Biochemist: The target is a DUF4298 domain-containing protein from Moraxella: MLMSYASKQHHTVLNRLIEMQQLNDDIQAQTQQLKIMLKQIKQLQKQHARLDEFYQKEYQSLCLAYQNGDISEQDLDYVNEQAKTKGYSVLSEDGIWNVLIDAEQTQRALIKQLVNAL

The starting minibinder is: SNEEGRRMLRAHSREIKILKRQKKALEEELAELKASGNNNIEAIEAVRFGIRQLMLGIDILEIKMLIIKQIMKQ

The two are predicted to dock like this:
């Protein structure tokens, strides 16, 4: 069955509305995911502050204790096993530093992206 | 005004270049301290603190520049 010119114009309008309805629904879904991520960001910030406080106040003396033999390799193995870590030790040269920096840089990249929403 | 905004962007861009040069110098110092084998944790952490503060300063300036550009679009 062939569509008339008026029917083709009507079909074009309906296709536009379908496109916009899908876009509207997609934005709603993405906004809900962002709300979940806001809660995750707040938790990250609390955890980052706790690790940063340890890094600022305790890390150096504990690294010295490790260098002096007061904390052994077996002690670090035990800590890593109990924490079930799959990453680097918290007393490693770059362990905590890389985690703190990556979290900071990731959050600042998010701020830079979100400036577009102003 | 857009002229004021462009002046601010140029000023921030120049400051970022200065901070990046300072950050690179500290990164070179950090590499030397690590390579020395002296396990000078206090010196290493002092240089790391400096690097971290420069990263923050650079990011703040970049964010300011992005905000200025957004305002100039309006």
């Amino acid at each position: 069955m062939l569509m008339s010119y008026a029917s083709k114009q009507h079909h074009t309008v309906l296709n536009r509305l379908i496109e916009m309805q899908q876009l509207n629904d997609d934005i709603q879904a993405q906004t809900q995911q962002l709300k979940i991520m806001l809660k995750q960001i707040k938790q990250l910030q609390k955890q980052h502050a706790r690790l940063d406080e340890f890094y600022q106040k305790e890390y150096q003396s504990l690294c010295l204790a490790y260098q002096n033999g007061d904390i052994s390799e077996q002690d670090l193995d035990y800590v890593n096993e109990q924490a079930k870590t799959k990453g680097y030790s918290v007393l490693s040269e770059d362990g905590i530093w890389n985690v703190l920096i990556d979290a900071e840089q990731t959050q600042r990249a998010l701020i830079k992206q979100l400036v577009n929403a102003l | 005004s857009n002229e004021e905004g462009r002046r601010m962007l140029r000023a921030h861009s120049r400051e970022i270049k200065i901070l990046k040069r300072q950050k690179k110098a500290l990164e070179e110092e950090l590499a030397e301290l690590k390579a020395s084998g002296n396990n000078n944790i206090e010196a290493i952490e002092a240089v790391r603190f400096g690097i971290r503060q420069l990263m923050l300063g650079i990011d703040i300036l970049e964010i300011k520049m992005l905000i200025i550009k957004q305002i100039m679009k309006q």

Structural biologist: All structures and binding effects here are predictions and may be mistaken.

Biochemist: The first round makes binder replacements N39Q, R48M and I63M. N39 grazes target Q67, R48 engages target E93, D94 and W97, and I63 rests against target I111 and K112. What happens?

Structural biologist: They are predicted to diminish binding greatly, with no reliable placement of the binder. Methionine cannot keep R48's salt bridge to D94, which may contribute.

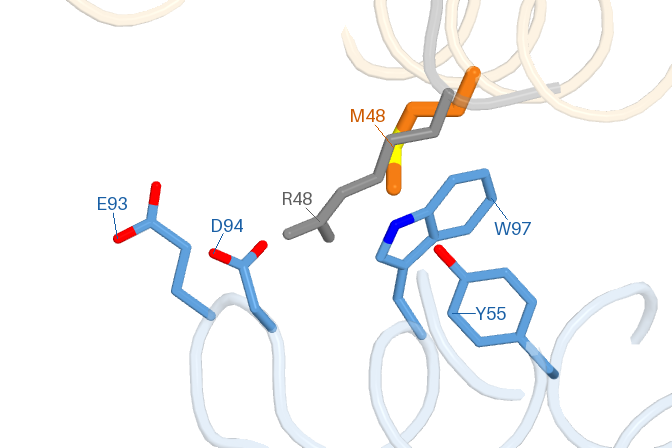
R48M near target E93, D94 and W97, with the old side chain gray, the new orange and target residues blue. Throughout, dashed lines are the polar contacts of just the one model drawn; a bond that most other predictions lack is treated as absent in the text.

Biochemist: What about E45T with L66E? E45 hydrogen-bonds to target Y55 and meets Y59 and Q60; L66 covers target K112 and V115.

Structural biologist: That is computed to be very unfavorable. T45 makes no lasting contact, and E66 keeps only V115. Threonine may be too short, and glutamate too polar beside valine.

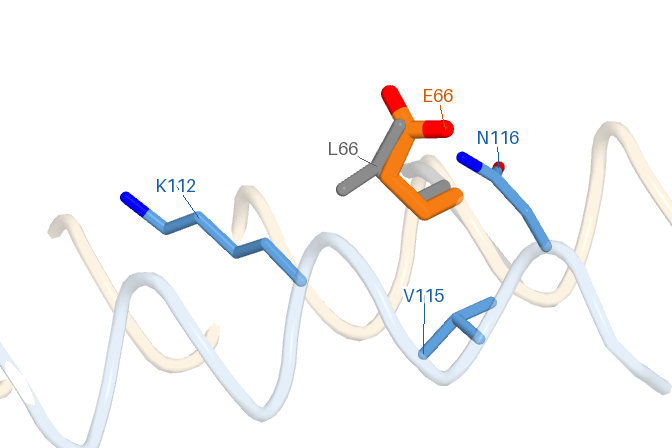
L66E beside target K112, V115 and N116.

Biochemist: And E3A, in the first helix, where E3 has no stable target contact?

Structural biologist: Predicted binding is essentially unchanged. Alanine finds no partner either, and the baseline keeps E3.

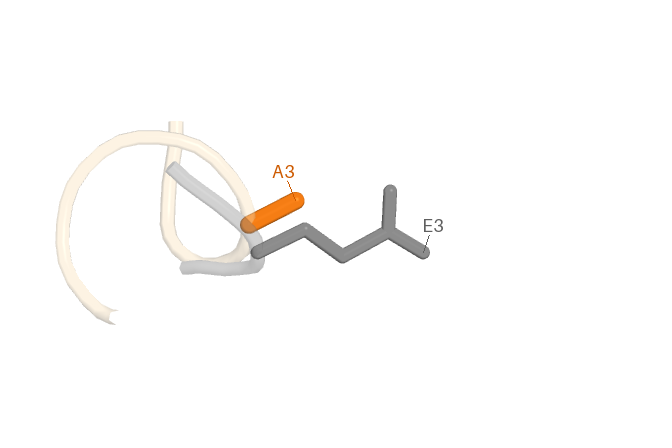
E3A, with no target residue near enough to draw.

Biochemist: In the second helix, D59 forms salt bridges with target R108 and K112. How does D59Y fare?

Structural biologist: It is predicted to diminish binding. Tyrosine lies against both and target I111, but that packing apparently cannot make up for the charge pairing.

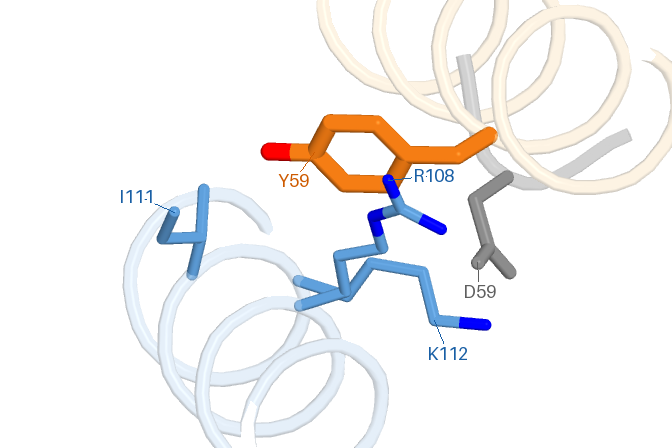
D59Y among target R108, I111 and K112.

Biochemist: Suppose D59G joins K34N and Q70M? K34 pairs with target E93 and D94, while Q70 hydrogen-bonds to target N116's backbone.

Structural biologist: The set is computed to be strongly unfavorable, yielding no dependable complex. Each replacement removes a charged or polar group, so any could be responsible.

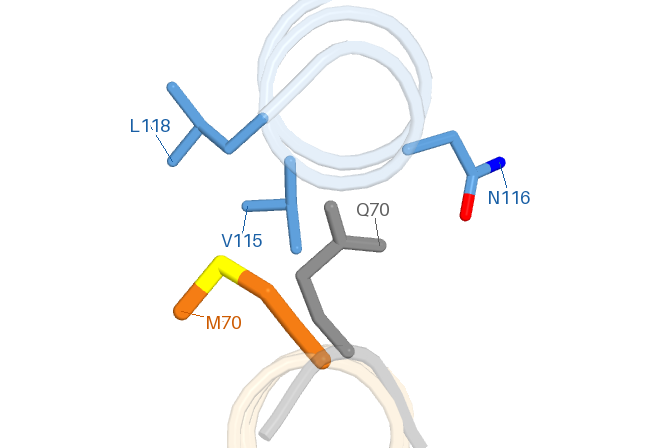
Q70M near target V115, N116 and L118.

Biochemist: Next come E45Y and R52L. E45 reaches target Y55; R52 bridges target D52 and E104 and touches W97 and I101.

Structural biologist: These are predicted to diminish binding sharply, leaving the arrangement uncertain. Leucine cannot pair with those acids, though the bulky tyrosine might also interfere.

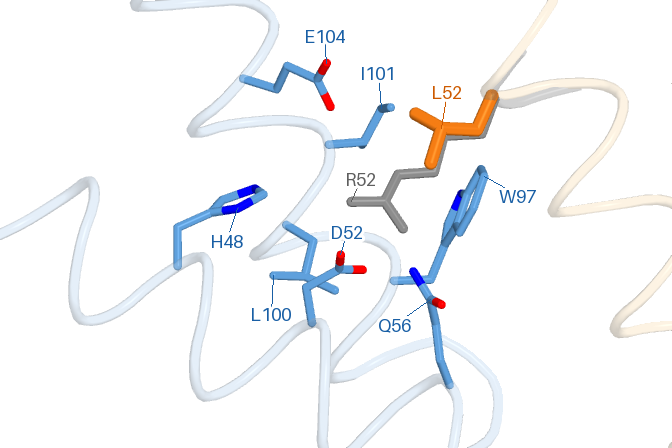
R52L with target D52, W97, I101 and E104.

Biochemist: What of R48Y, M55Y and L56Q? R48 pairs with target D94, M55 contacts target I101 and Q105, and L56 leans on target R108.

Structural biologist: They are computed to be highly unfavorable. No trustworthy complex emerges, so lost charge and aromatic crowding are only possibilities.

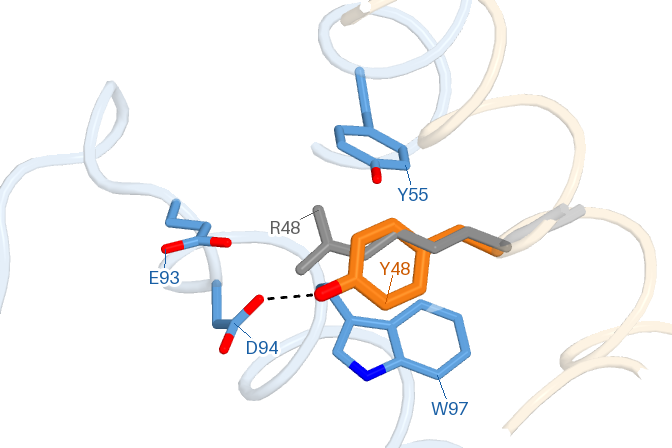
R48Y near target Y55, E93, D94 and W97.

Biochemist: And E45K, M55Q and E62S? E45 meets target Y55, M55 meets target I101, and E62 pairs with target K112.

Structural biologist: Together they are predicted to diminish binding severely, and the binder's position becomes unclear. Losing two interface acids and a hydrophobic contact may explain it.

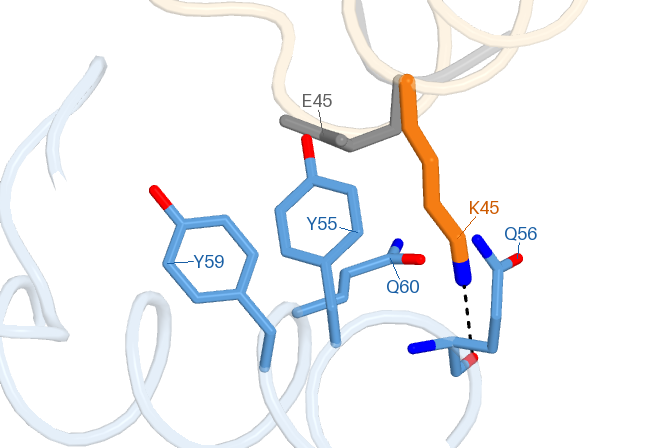
E45K beside target Y55, Y59 and Q60.

Biochemist: This round combines D59G, I67T and Q70R. The old residues contact target R108 and K112, V115, and N116 and L118, respectively.

Structural biologist: The combination is computed to be unfavorable. G59 only brushes R108, and T67 scarcely reaches V115. R70 hydrogen-bonds to L118's backbone, seemingly too little compensation for the lost salt bridges and packing.

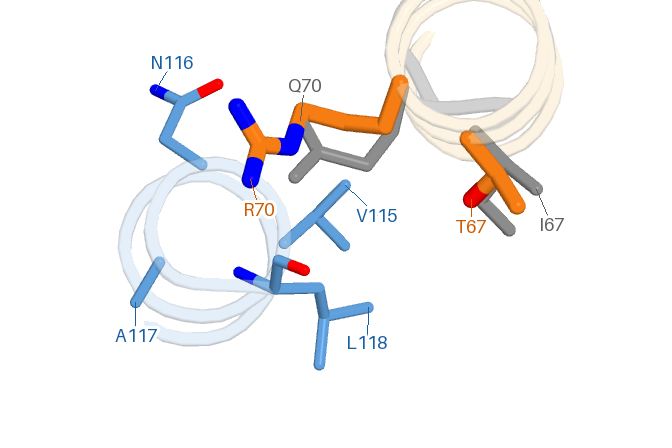
Q70R and I67T near target V115, N116 and L118.

Biochemist: How about K34R, R48E and L56M? K34 and R48 both pair with target D94, and L56 touches target R108.

Structural biologist: They are predicted to diminish binding greatly, with no convincing bound structure. I suspect repulsion between E48 and target E93 and D94, though that replacement isn't isolated.

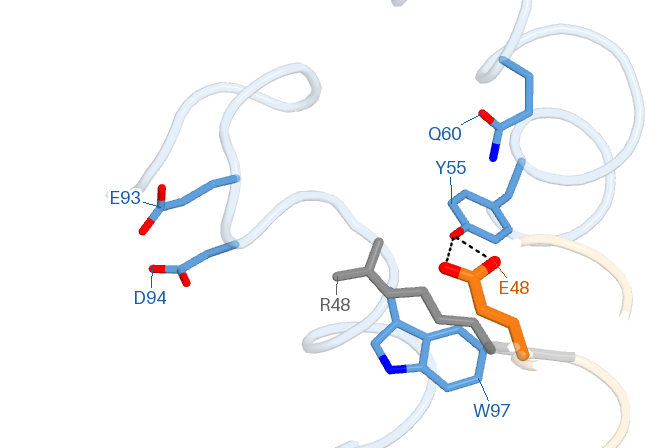
R48E near target E93, D94 and W97.

Biochemist: Consider N39L, E42K and I67L. Loop residue N39 skims target Q67, E42 skims target Q60, and I67 sits against target V115.

Structural biologist: The computed effect is neutral, so the baseline stands. Both peripheral contacts stay faint, and leucine preserves the hydrophobic contact with V115.

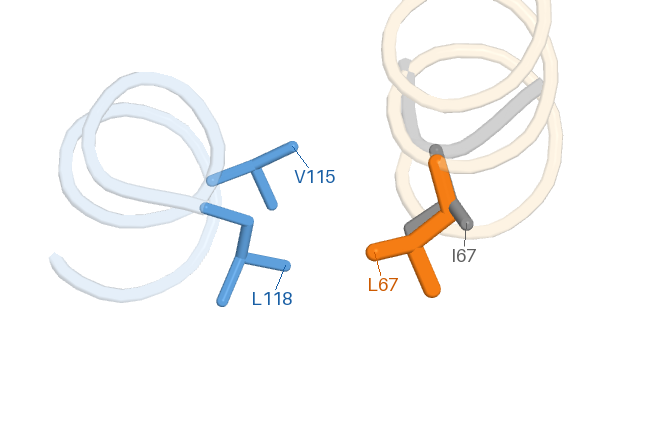
I67L beside target V115 and L118.

Biochemist: What if those peripheral positions take N39R and E42R, alongside L66D, where leucine covers target K112 and V115?

Structural biologist: That is computed to be unfavorable. Neither arginine gains a firm contact, and D66 retains only V115. Both rounds with an acid at 66 suggest a hydrophobic preference, though neither isolates it.

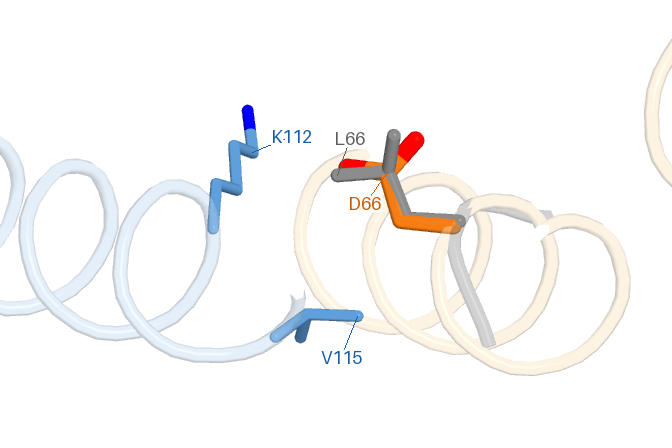
L66D beside target K112 and V115.

Biochemist: And I63F alone, where isoleucine nestles against target I111 and K112?

Structural biologist: This single replacement is predicted to diminish binding drastically. There is no reliable structure to inspect, but the ring is plausibly too bulky for the space.

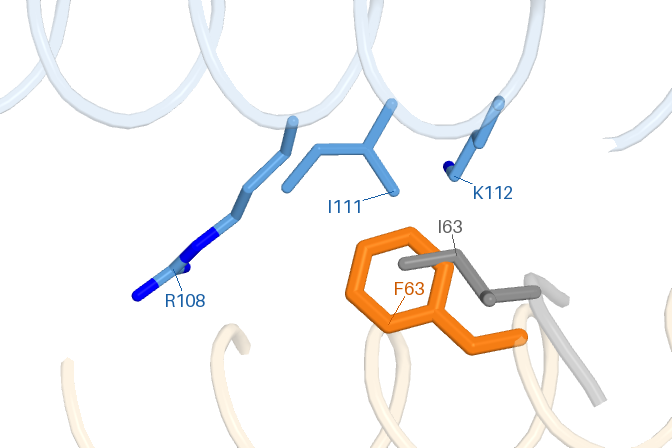
I63F among target R108, I111 and K112.

Biochemist: How does I67Y fare, replacing the isoleucine on target V115?

Structural biologist: Predicted binding holds about level, and I67 stays. Tyrosine contacts target L118 instead, suggesting there is room near the target's chain end.

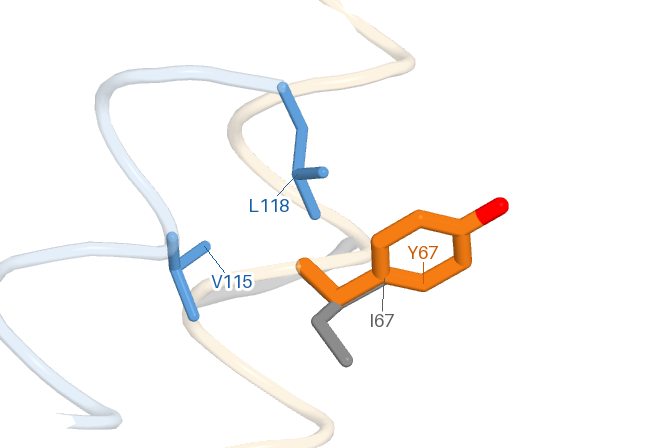
I67Y near target V115 and L118.

Biochemist: What does M55E do, given methionine's packing against target I101 and Q105?

Structural biologist: It is computed to be unfavorable. Glutamate merely grazes those residues and target R108. A carboxylate is probably a poor cover for hydrophobic I101.

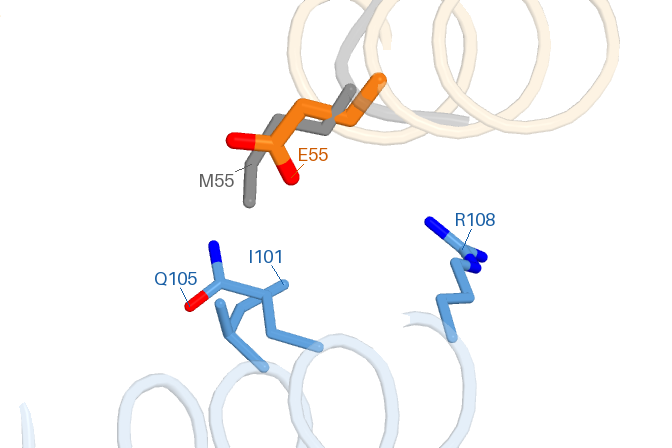
M55E with target I101, Q105 and R108.

Biochemist: Now E42Q, I44K and L56K. E42 brushes target Q60, I44 lacks a steady partner, and L56 rests on target R108.

Structural biologist: These are predicted to boost binding, and all enter the baseline. Q42 and K56 keep the old contacts, while K44 forms a salt bridge with target E93. Binder R48 also pairs with E93 as K34 lets go of it, and binder I51 gains target W97. Better charge pairing may be the reason, but no replacement earns sole credit.

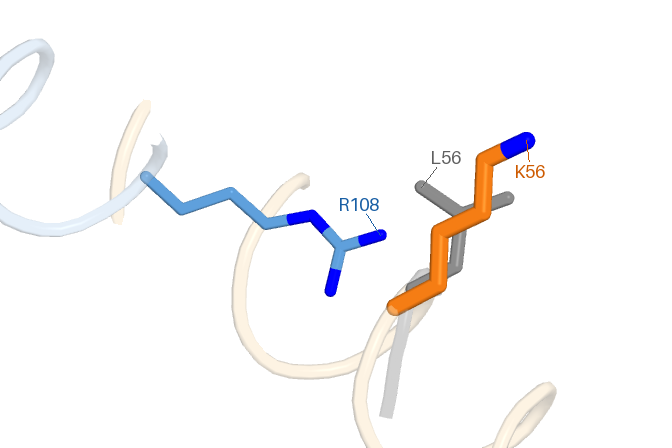
L56K beside target R108.

Biochemist: In that baseline, R48 pairs with target E93 and D94 and contacts W97. What about R48K?

Structural biologist: Lysine is computed to be favorable and is carried forward. It keeps D94 and W97, trading the E93 salt bridge for a hydrogen bond to that residue's backbone. The slimmer cation may fit better beside binder K44.

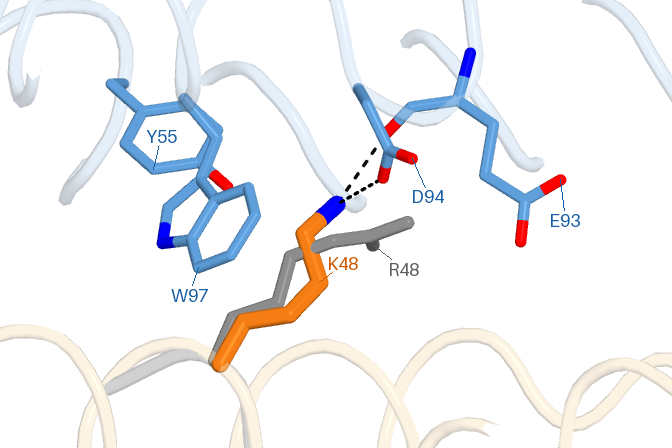
R48K near target E93, D94 and W97.

Biochemist: And M55I with D59E? M55 touches target I101 and Q105, while D59 bridges target R108 and K112.

Structural biologist: The pair is predicted to boost binding and joins the baseline. I55 preserves methionine's contacts. E59 gives up K112, keeps the R108 salt bridge and hydrogen-bonds to Q105, while binder I63 gains contact with R108. Glutamate's longer reach may help, as may isoleucine's compact shape.

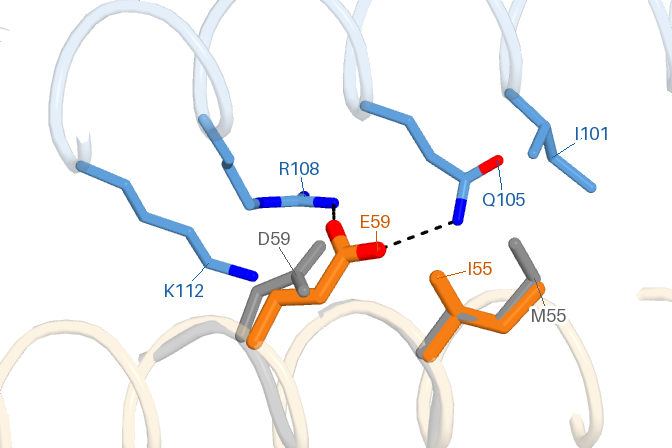
D59E and M55I with target I101, Q105, R108 and K112.

Biochemist: Which design is best overall?

Structural biologist: The one carrying E42Q, I44K, R48K, M55I, L56K and D59E, predicted to bind far better than the start: SNEEGRRMLRAHSREIKILKRQKKALEEELAELKASGNNNIQAKEAVKFGIRQLIKGIEILEIKMLIIKQIMKQ

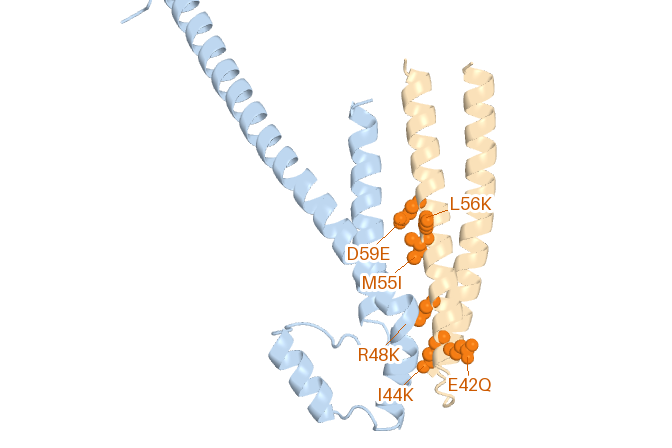
The final complex, with the target pale blue, the binder pale orange and changed side chains as orange spheres.

Biochemist: So what does this target want from a binder?

Structural biologist: The predictions favor an interface carried mainly by the binder's second helix, with charges matched locally. That means lysines at 34, 44 and 48 facing target E93 and D94, arginine at 52 for target D52 and E104, and glutamates at 59 and 62 for target R108 and K112. Binder E45 hydrogen-bonds to target Y55, while binder Q70 and Q74 hold the backbone at the target's end.

They also favor aliphatic side chains at binder 51, 55, 63 and 66, against target W97, I101, I111 and V115, respectively. Binder 3 and 67 look more tolerant. The predictions argue against phenylalanine at 63, glutamate at 55 and tyrosine at 59. Less certainly, since the replacements come in groups, they discourage acids at 66 and losing the charges that 45, 48 and 52 carry.